Target, an acyl-CoA thioesterase from Alphaproteobacteria: MTLHRLEHVVSFGDCDPAGIVFYPNYYAWMDATFHGYLRTSGPGHAALCRDLGARGVGLMETGMRYRAPASDGDRIEITLDAIDWAEKSLRASFTARVGARLIFEGFETRGLFVADAEGRLRAAPVAALRALLG

Starting binder, a nanobody (VHH): QVQLVESGGGLVQAGDSLRLSCAASGLTFIIYEMGWFRQAPGREREFVASIDPFGITRYGTDSVKGRFAISRDNAKNTMYLQMNSLKPEDTAVYYCAAKRPSRPPGDYAYWGQGTQVTVSS

The two are predicted to dock like this:
């Protein structure tokens, strides 16, 4: 069921003065997990965009519900659990754990952005992106 | 084995309309840019229209704009060219072609056999 995973050992520098992970780092790791999926199921973000003639697989919305803190020394595992495909977007769902302890549940909603004839970016149908990720 | 098969050509009068179809097989159609080209006797093959995987269209000469409309139906692996207000100068063999968007402009990898369109005055 897991589409991709990333492991990271939390360091002192990942934490805030309270000794727990500074929340933007969770977003960085969630985002890296999505891009890791693009590299294992396809040729990676840049190559996918070049092949499709697209400008990017860009964020439209993202969020996270925090369940428990992680701290220095914790081995956190972020998993991409599912992608829900719509016509012009995808919604990626993530879970993060330290052992059995749930740290966060998160998501990213992304579009496939292309330039129109006037150079303006627009969300395009995602079926071709899905086909390349096999 | 990739195959592109054109249909819908024929002999028509000036001012008439025709709809060309290109049925594709042996490729993952939705990731390809599809194009129409034409070649009149004694002339170089020329670009008519293209449609990329996202539905973005491009047209060759000004004489084609507003008269021709390219479209695709990804569920049927088929591209179309609606040709309106046909003129004798549109007489040519029309070719369907396919390329990956990453390939240079004009670098089409697969070609159909062509369908003849003849427009009498």
């Amino acid at each position: 069921m897991t589409l991709h995973r990333l492991e990271h050992v939390v360091s002192f520098g990942d934490c805030d003065p309270a000794g727990i992970v500074f929340y933007p780092n969770y977003y960085a790791w969630m985002d890296a997990t999505f891009h890791g999926y693009l590299r294992t199921s396809g040729p990676g973000h840049a190559a996918l965009c070049r092949d499709l003639g697209a400008r990017g697989v860009g964020l439209m919305e993202t969020g996270m519900r925090y369940r428990a803190p992680a701290s220095d020394g914790d081995r956190i595992e972020i998993t991409l659990d599912a992608i829900d495909w719509a016509e012009k977007s995808l919604r990626a769902s993530f879970t993060a754990r330290v052992g059995a302890r749930l740290i966060f549940e998160g998501f990213e909603t992304r579009g496939l952005f292309v330039a129109d004839a006037e150079g303006r970016l627009r969300a395009a149908p995602v079926a071709a992106l899905r086909a390349l990720l096999g | 084995q990739v195959q592109l098969v054109e249909s819908g050509g024929g002999l028509v009068q000036a001012g008439d309309s025709l709809r060309l179809s290109c049925a594709a097989s042996g490729l993952t159609f939705i990731i390809y840019e599809m194009g129409w080209f034409r070649q009149a006797p004694g002339r170089e093959r020329e670009f008519v229209a293209s449609i990329d995987p996202f539905g973005i269209t491009r047209y060759g000469t000004d004489s084609v704009k507003g008269r021709f409309a390219i479209s695709r139906d990804n569920a049927k692996n088929t591209m179309y060219l609606q040709m309106n207000s046909l003129k004798p100068e549109d007489t040519a063999v029309y070719y369907c072609a396919a390329k990956r968007p990453s390939r240079p402009p004009g670098d089409y990898a697969y070609w159909g056999q062509g369908t003849q369109v003849t427009v009498s005055s």

The site comprised the target's helical residues Arg50, Asp51, Leu52, Ala127, Ala128, Ala131 and Leu132, strand residues Leu112, Val114, Ala115 and Asp116, and loop residues Gly53, Ala124 and Pro125. Numbering ran sequentially along each chain, not by an antibody scheme. All structures and outcomes were computed, with nothing measured at the bench. The starting nanobody could not be placed reliably on the target.

With the binder edits Ile56→Asp/Ser102→Gly, predicted affinity fell. These positions lay in CDR2 and CDR3, but neither design had a trustworthy pose, so contacts could not explain the drop. The starting design remained the current lead.

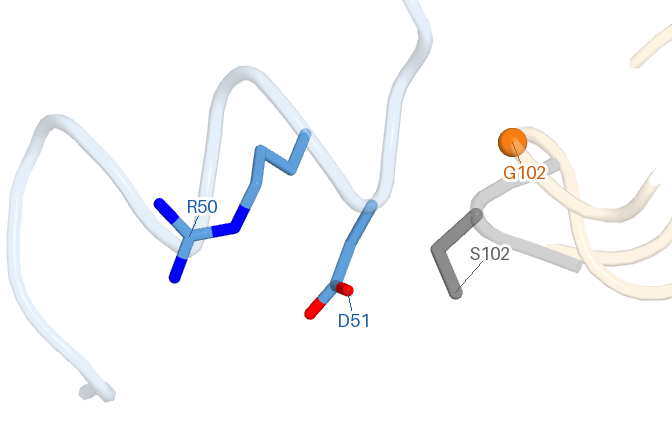
Ser102→Gly near target Arg50 and Asp51, with the old side chain gray, the new residue orange and target residues blue. Here and below, any dashes link polar atoms that lie close in one sampled model; the text counts only contacts that most of the models share.

The outcome of Ile30→Val/Pro101→Met was a large predicted gain in binding. A defined interface appeared, with CDR1's Val30 against target Ala127 and Ala128 and CDR3's Met101 against target Leu52. Compact valine plausibly suited the shallow alanine surface while flexible methionine reached the leucine, though neither edit could be credited alone. This variant became the current lead.

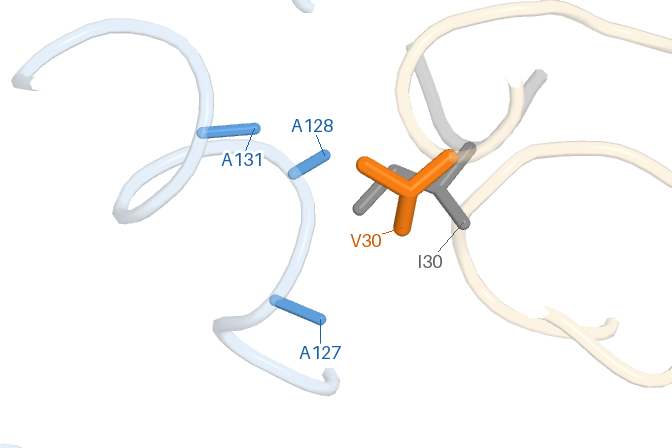
Ile30→Val beside target Ala127, Ala128 and Ala131.

When Val30→Glu/Ser102→Val was introduced, the computed verdict was severe impairment. Val30 had covered two target alanines and Ser102 had grazed target Arg50 and Asp51, but now no reliable pose remained. Putting charge on a nonpolar patch and a hydrophobe beside charged residues may have mismatched both spots.

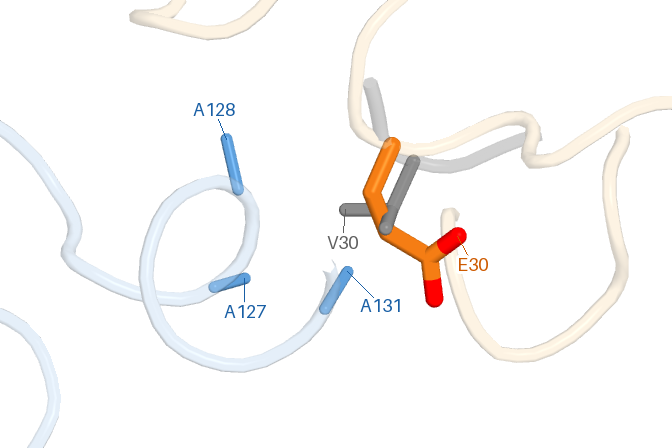
Val30→Glu beside target Ala127, Ala128 and Ala131.

It was Thr28→Val/Phe54→Leu that came next: modelled binding worsened sharply, and placement became uncertain. CDR1's Thr28 had only brushed target Ala131, whereas CDR2's Phe54 had nestled among target Leu52, Leu112, Val114, Ala124 and Pro125. Leucine probably covered that hydrophobic patch less fully than a ring.

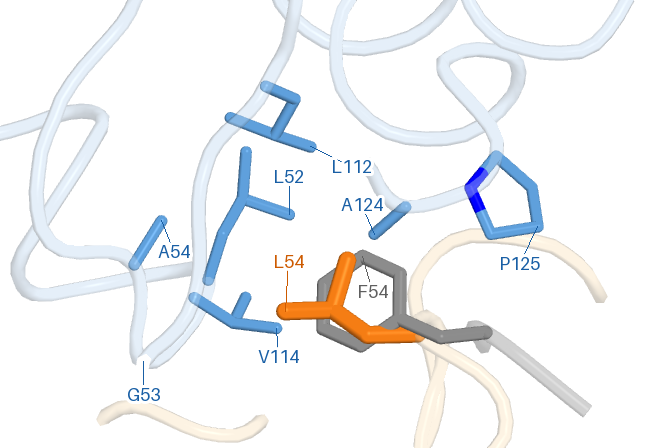
Phe54→Leu among target Leu52, Leu112, Val114, Ala124 and Pro125.

In the Thr28→Met/Ser102→Thr variant, predicted recognition of the target was far poorer. Both original residues had made only light contact, Thr28 with target Ala131 and Ser102 with target Arg50 and Asp51. Those contacts did not explain why the pose was lost.

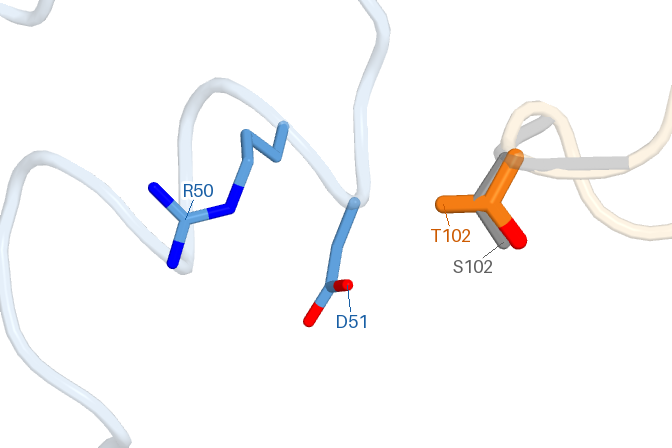
Ser102→Thr near target Arg50 and Asp51.

With Thr28→Ile/Val30→Trp, expected affinity fell steeply, leaving no dependable interface. Val30 had fitted against target Ala127 and Ala128, with Thr28 at the edge near Ala131. A bulky indole may have held CDR1 away from that helix.

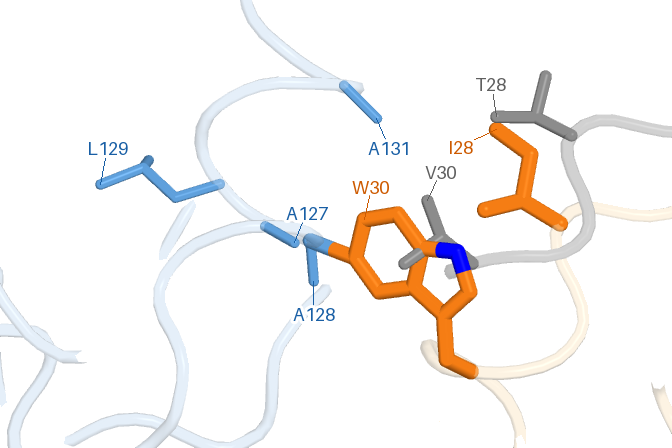
Thr28→Ile/Val30→Trp along target Ala127, Ala128, Leu129 and Ala131.

The outcome of Pro53→Trp/Phe54→Trp was a large loss of predicted binding. Pro53 had skimmed target Ala128 while Phe54 occupied the hydrophobic patch. Adjacent tryptophans could have crowded this surface or reshaped CDR2, but the variant gave no credible pose to inspect.

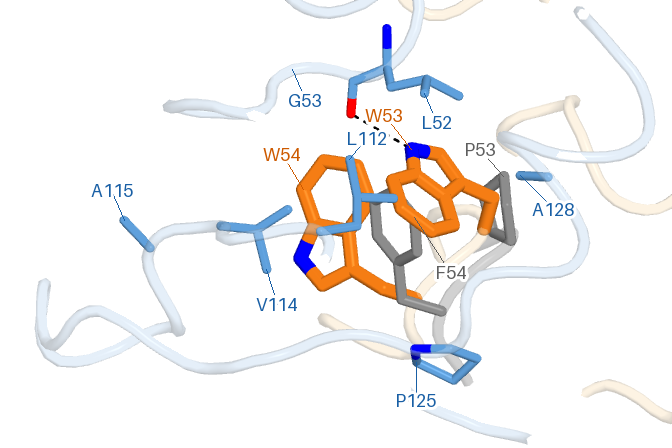
Pro53→Trp/Phe54→Trp near target Leu52, Leu112, Val114, Pro125 and Ala128.

When Met101→Pro/Ser102→Gly was introduced, modelled binding was greatly impaired and the pose became unreliable. Restoring proline removed the side chain that had lain against target Leu52, and glycine may have loosened CDR3. Keeping Val30 was not enough in this background.

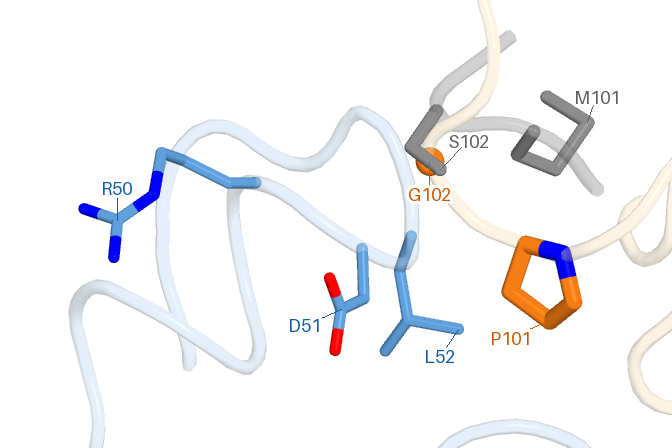
Met101→Pro/Ser102→Gly beside target Arg50, Asp51 and Leu52.

Next came Ile31→Phe/Ser102→Ala: predicted binding worsened greatly, with no settled placement. CDR1's Ile31 had rested on target Ala128 and Leu132, where a rigid ring might not fit. Alanine also removed a hydroxyl from beside target Arg50 and Asp51.

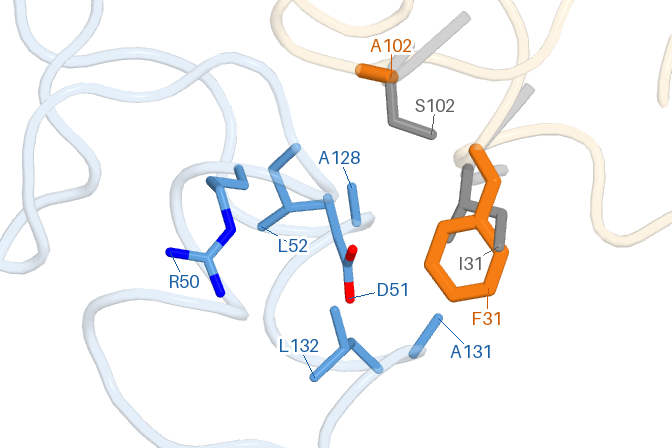
Ile31→Phe/Ser102→Ala with target Arg50, Asp51, Ala128 and Leu132.

In the Ile56→Trp/Ser102→Thr variant, computed recognition was much poorer. Ile56 had only glanced off target Arg122, and Ser102's contacts were similarly faint, so neither explained the lost pose. Thr102 had now appeared in two losing variants, which hinted that its branching was unwelcome.

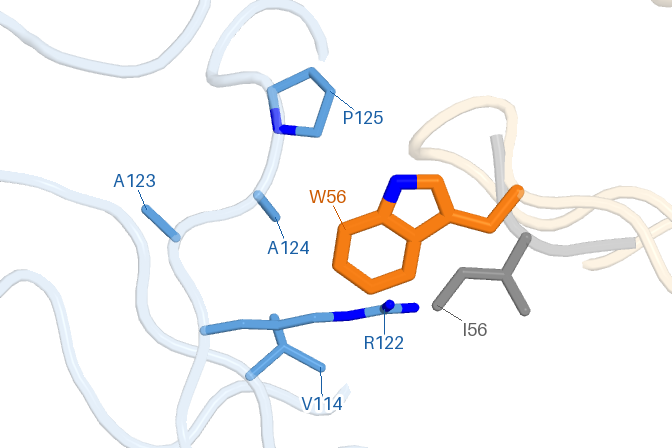
Ile56→Trp near target Val114, Arg122, Ala124 and Pro125.

With Pro53→Ile/Phe54→Lys, predicted affinity dropped sharply, and no convincing complex formed. Lysine replaced the ring beside target Leu112 and Val114 with a charge that was probably costly to bury. Losing the proline near target Ala128 may also have altered the loop.

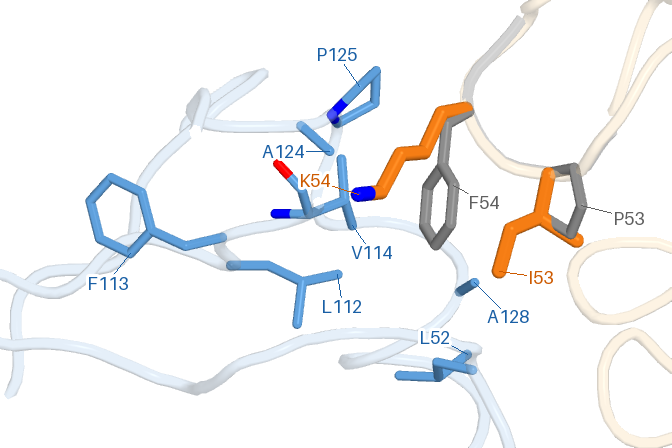
Pro53→Ile/Phe54→Lys laid onto the current lead's pose, near target Leu52, Leu112, Val114 and Ala128.

The outcome of Val30→Ile/Pro105→Thr was a large loss of modelled binding, along with the defined pose. Isoleucine added one carbon where valine had met target Ala127 and Ala128, echoing the starting design. Pro105 had no consistent target contact but might have shaped CDR3, so the cause stayed ambiguous.

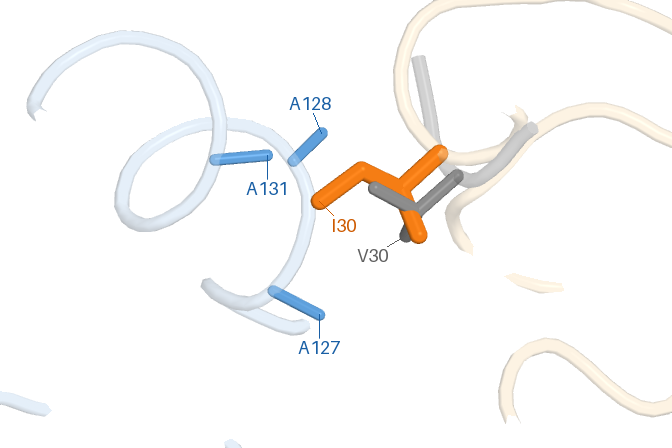
Val30→Ile laid onto the current lead's pose, beside target Ala127, Ala128 and Ala131.

When Ile56→Met/Ser102→Asn was introduced, the predicted verdict for binding was improvement. Where Ile56 had scarcely reached target Arg122, Met56 lay against both Arg122 and Asp116. Asn102 replaced serine's faint contacts with packing and a hydrogen bond to target Asp51. Methionine's reach and asparagine's amide donor could both have helped, and this variant became the current lead.

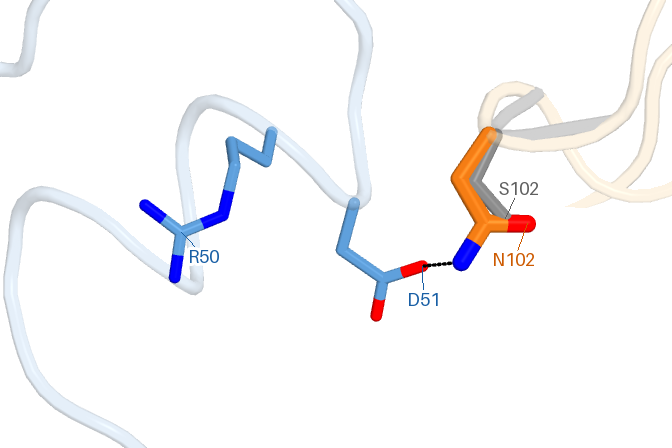
Ser102→Asn near target Arg50 and Asp51.

It was Met56→Leu/Asn102→Asp that followed: computed binding worsened drastically, and the pose was no longer dependable. Aspartate lacked the amide that had bonded to target Asp51 and would likely repel that residue. The shorter leucine may also have fallen short of target Asp116 and Arg122.

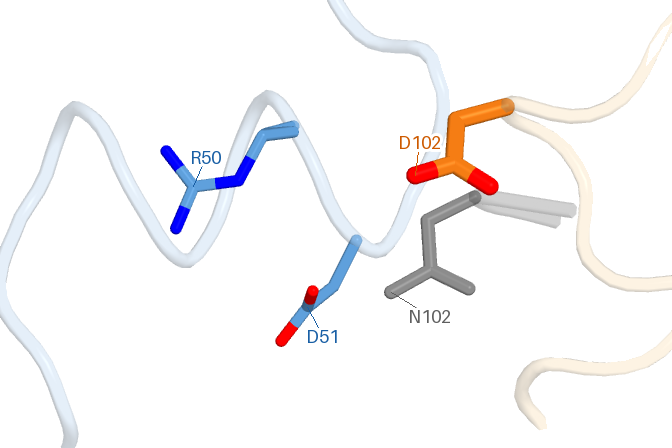
Asn102→Asp near target Arg50 and Asp51.

In the Ile31→Met/Arg100→Ser variant, predicted recognition was far poorer, without a reliable placement. Ile31 had packed against target Ala128 and Leu132, and CDR3's Arg100 had formed a salt bridge with target Asp51. Altered packing, the missing charge or both could have been responsible.

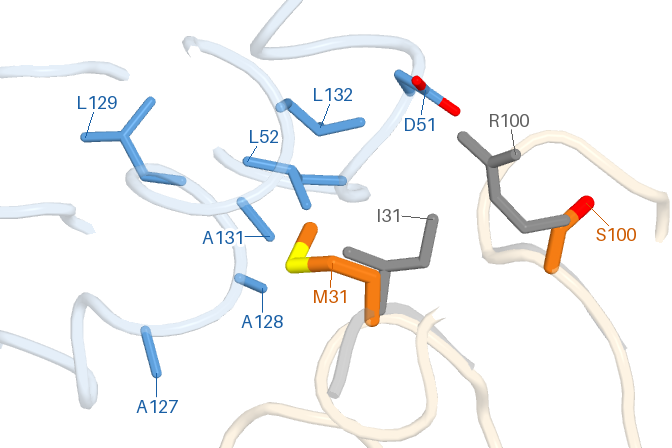
Ile31→Met/Arg100→Ser laid onto the current lead's pose, with target Asp51, Leu52, Ala128 and Leu132.

With Asp52→Asn/Phe54→Tyr, predicted affinity rose. Tyr54 kept the ring's contacts with target Leu112, Val114 and Ala124, also met Pro125, and hydrogen-bonded to the backbone of target Leu52, a residue that phenylalanine had only packed against. Binder position 52 had no persistent contact before or after, which made tyrosine the likelier contributor, though it was not tried alone. The gain came despite the loss of Arg100's salt bridge to target Asp51, and both edits were kept.

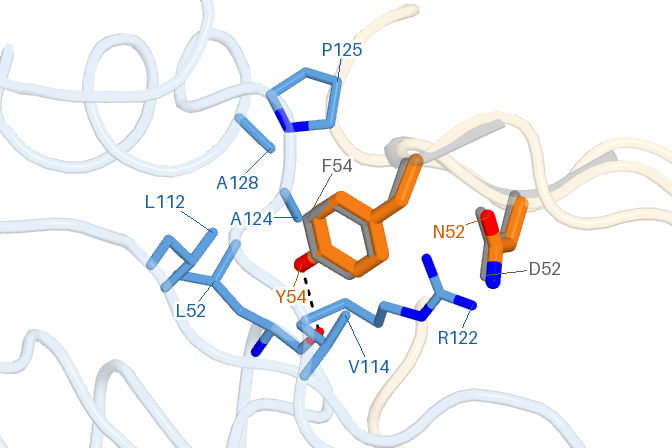
Asp52→Asn/Phe54→Tyr among target Leu52, Leu112, Val114, Ala124 and Pro125.

That variant was the best overall, with a confidently modelled interface and far better predicted binding than the start. It carried Ile30→Val/Asp52→Asn/Phe54→Tyr/Ile56→Met/Pro101→Met/Ser102→Asn.

Final binder: QVQLVESGGGLVQAGDSLRLSCAASGLTFVIYEMGWFRQAPGREREFVASINPYGMTRYGTDSVKGRFAISRDNAKNTMYLQMNSLKPEDTAVYYCAAKRMNRPPGDYAYWGQGTQVTVSS

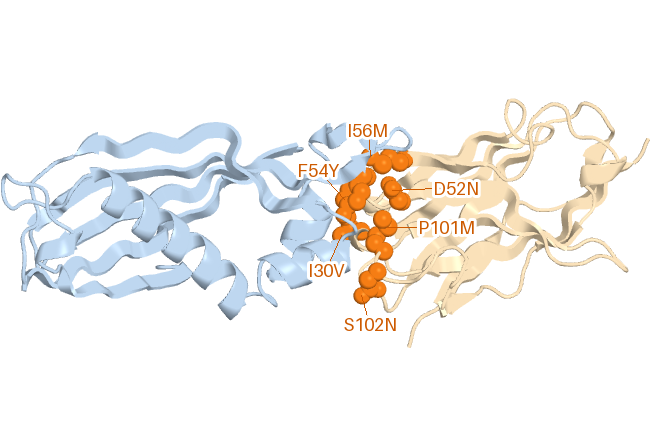
The whole final complex, with the target pale blue, the binder pale orange and side chains that differ from the start as orange spheres.

For this target, the predictions favored a mostly hydrophobic interface supported by hydrogen bonds. In CDR1, that meant compact Val30 and aliphatic Ile31 against the target helix bearing Ala127, Ala128 and Leu132. In CDR2, it meant a single aromatic ring at position 54, preferably tyrosine, covering target Leu112, Val114, Ala124 and Pro125 while bonding to the Leu52 backbone, plus flexible Met56 reaching target Asp116. In CDR3, it meant hydrophobic Met101 on target Leu52 and a neutral hydrogen-bond donor, Asn102, at target Asp51.

The predictions disfavored charge or extra bulk at binder position 30, phenylalanine or methionine at 31, and leucine, lysine or tryptophan at 54. Variants with proline at 101, or with acidic, β-branched or very small residues at 102, also fared poorly, as did those replacing Thr28, Pro53, Arg100 or Pro105. Because every variant paired two edits, each preference at a single position remained an inference.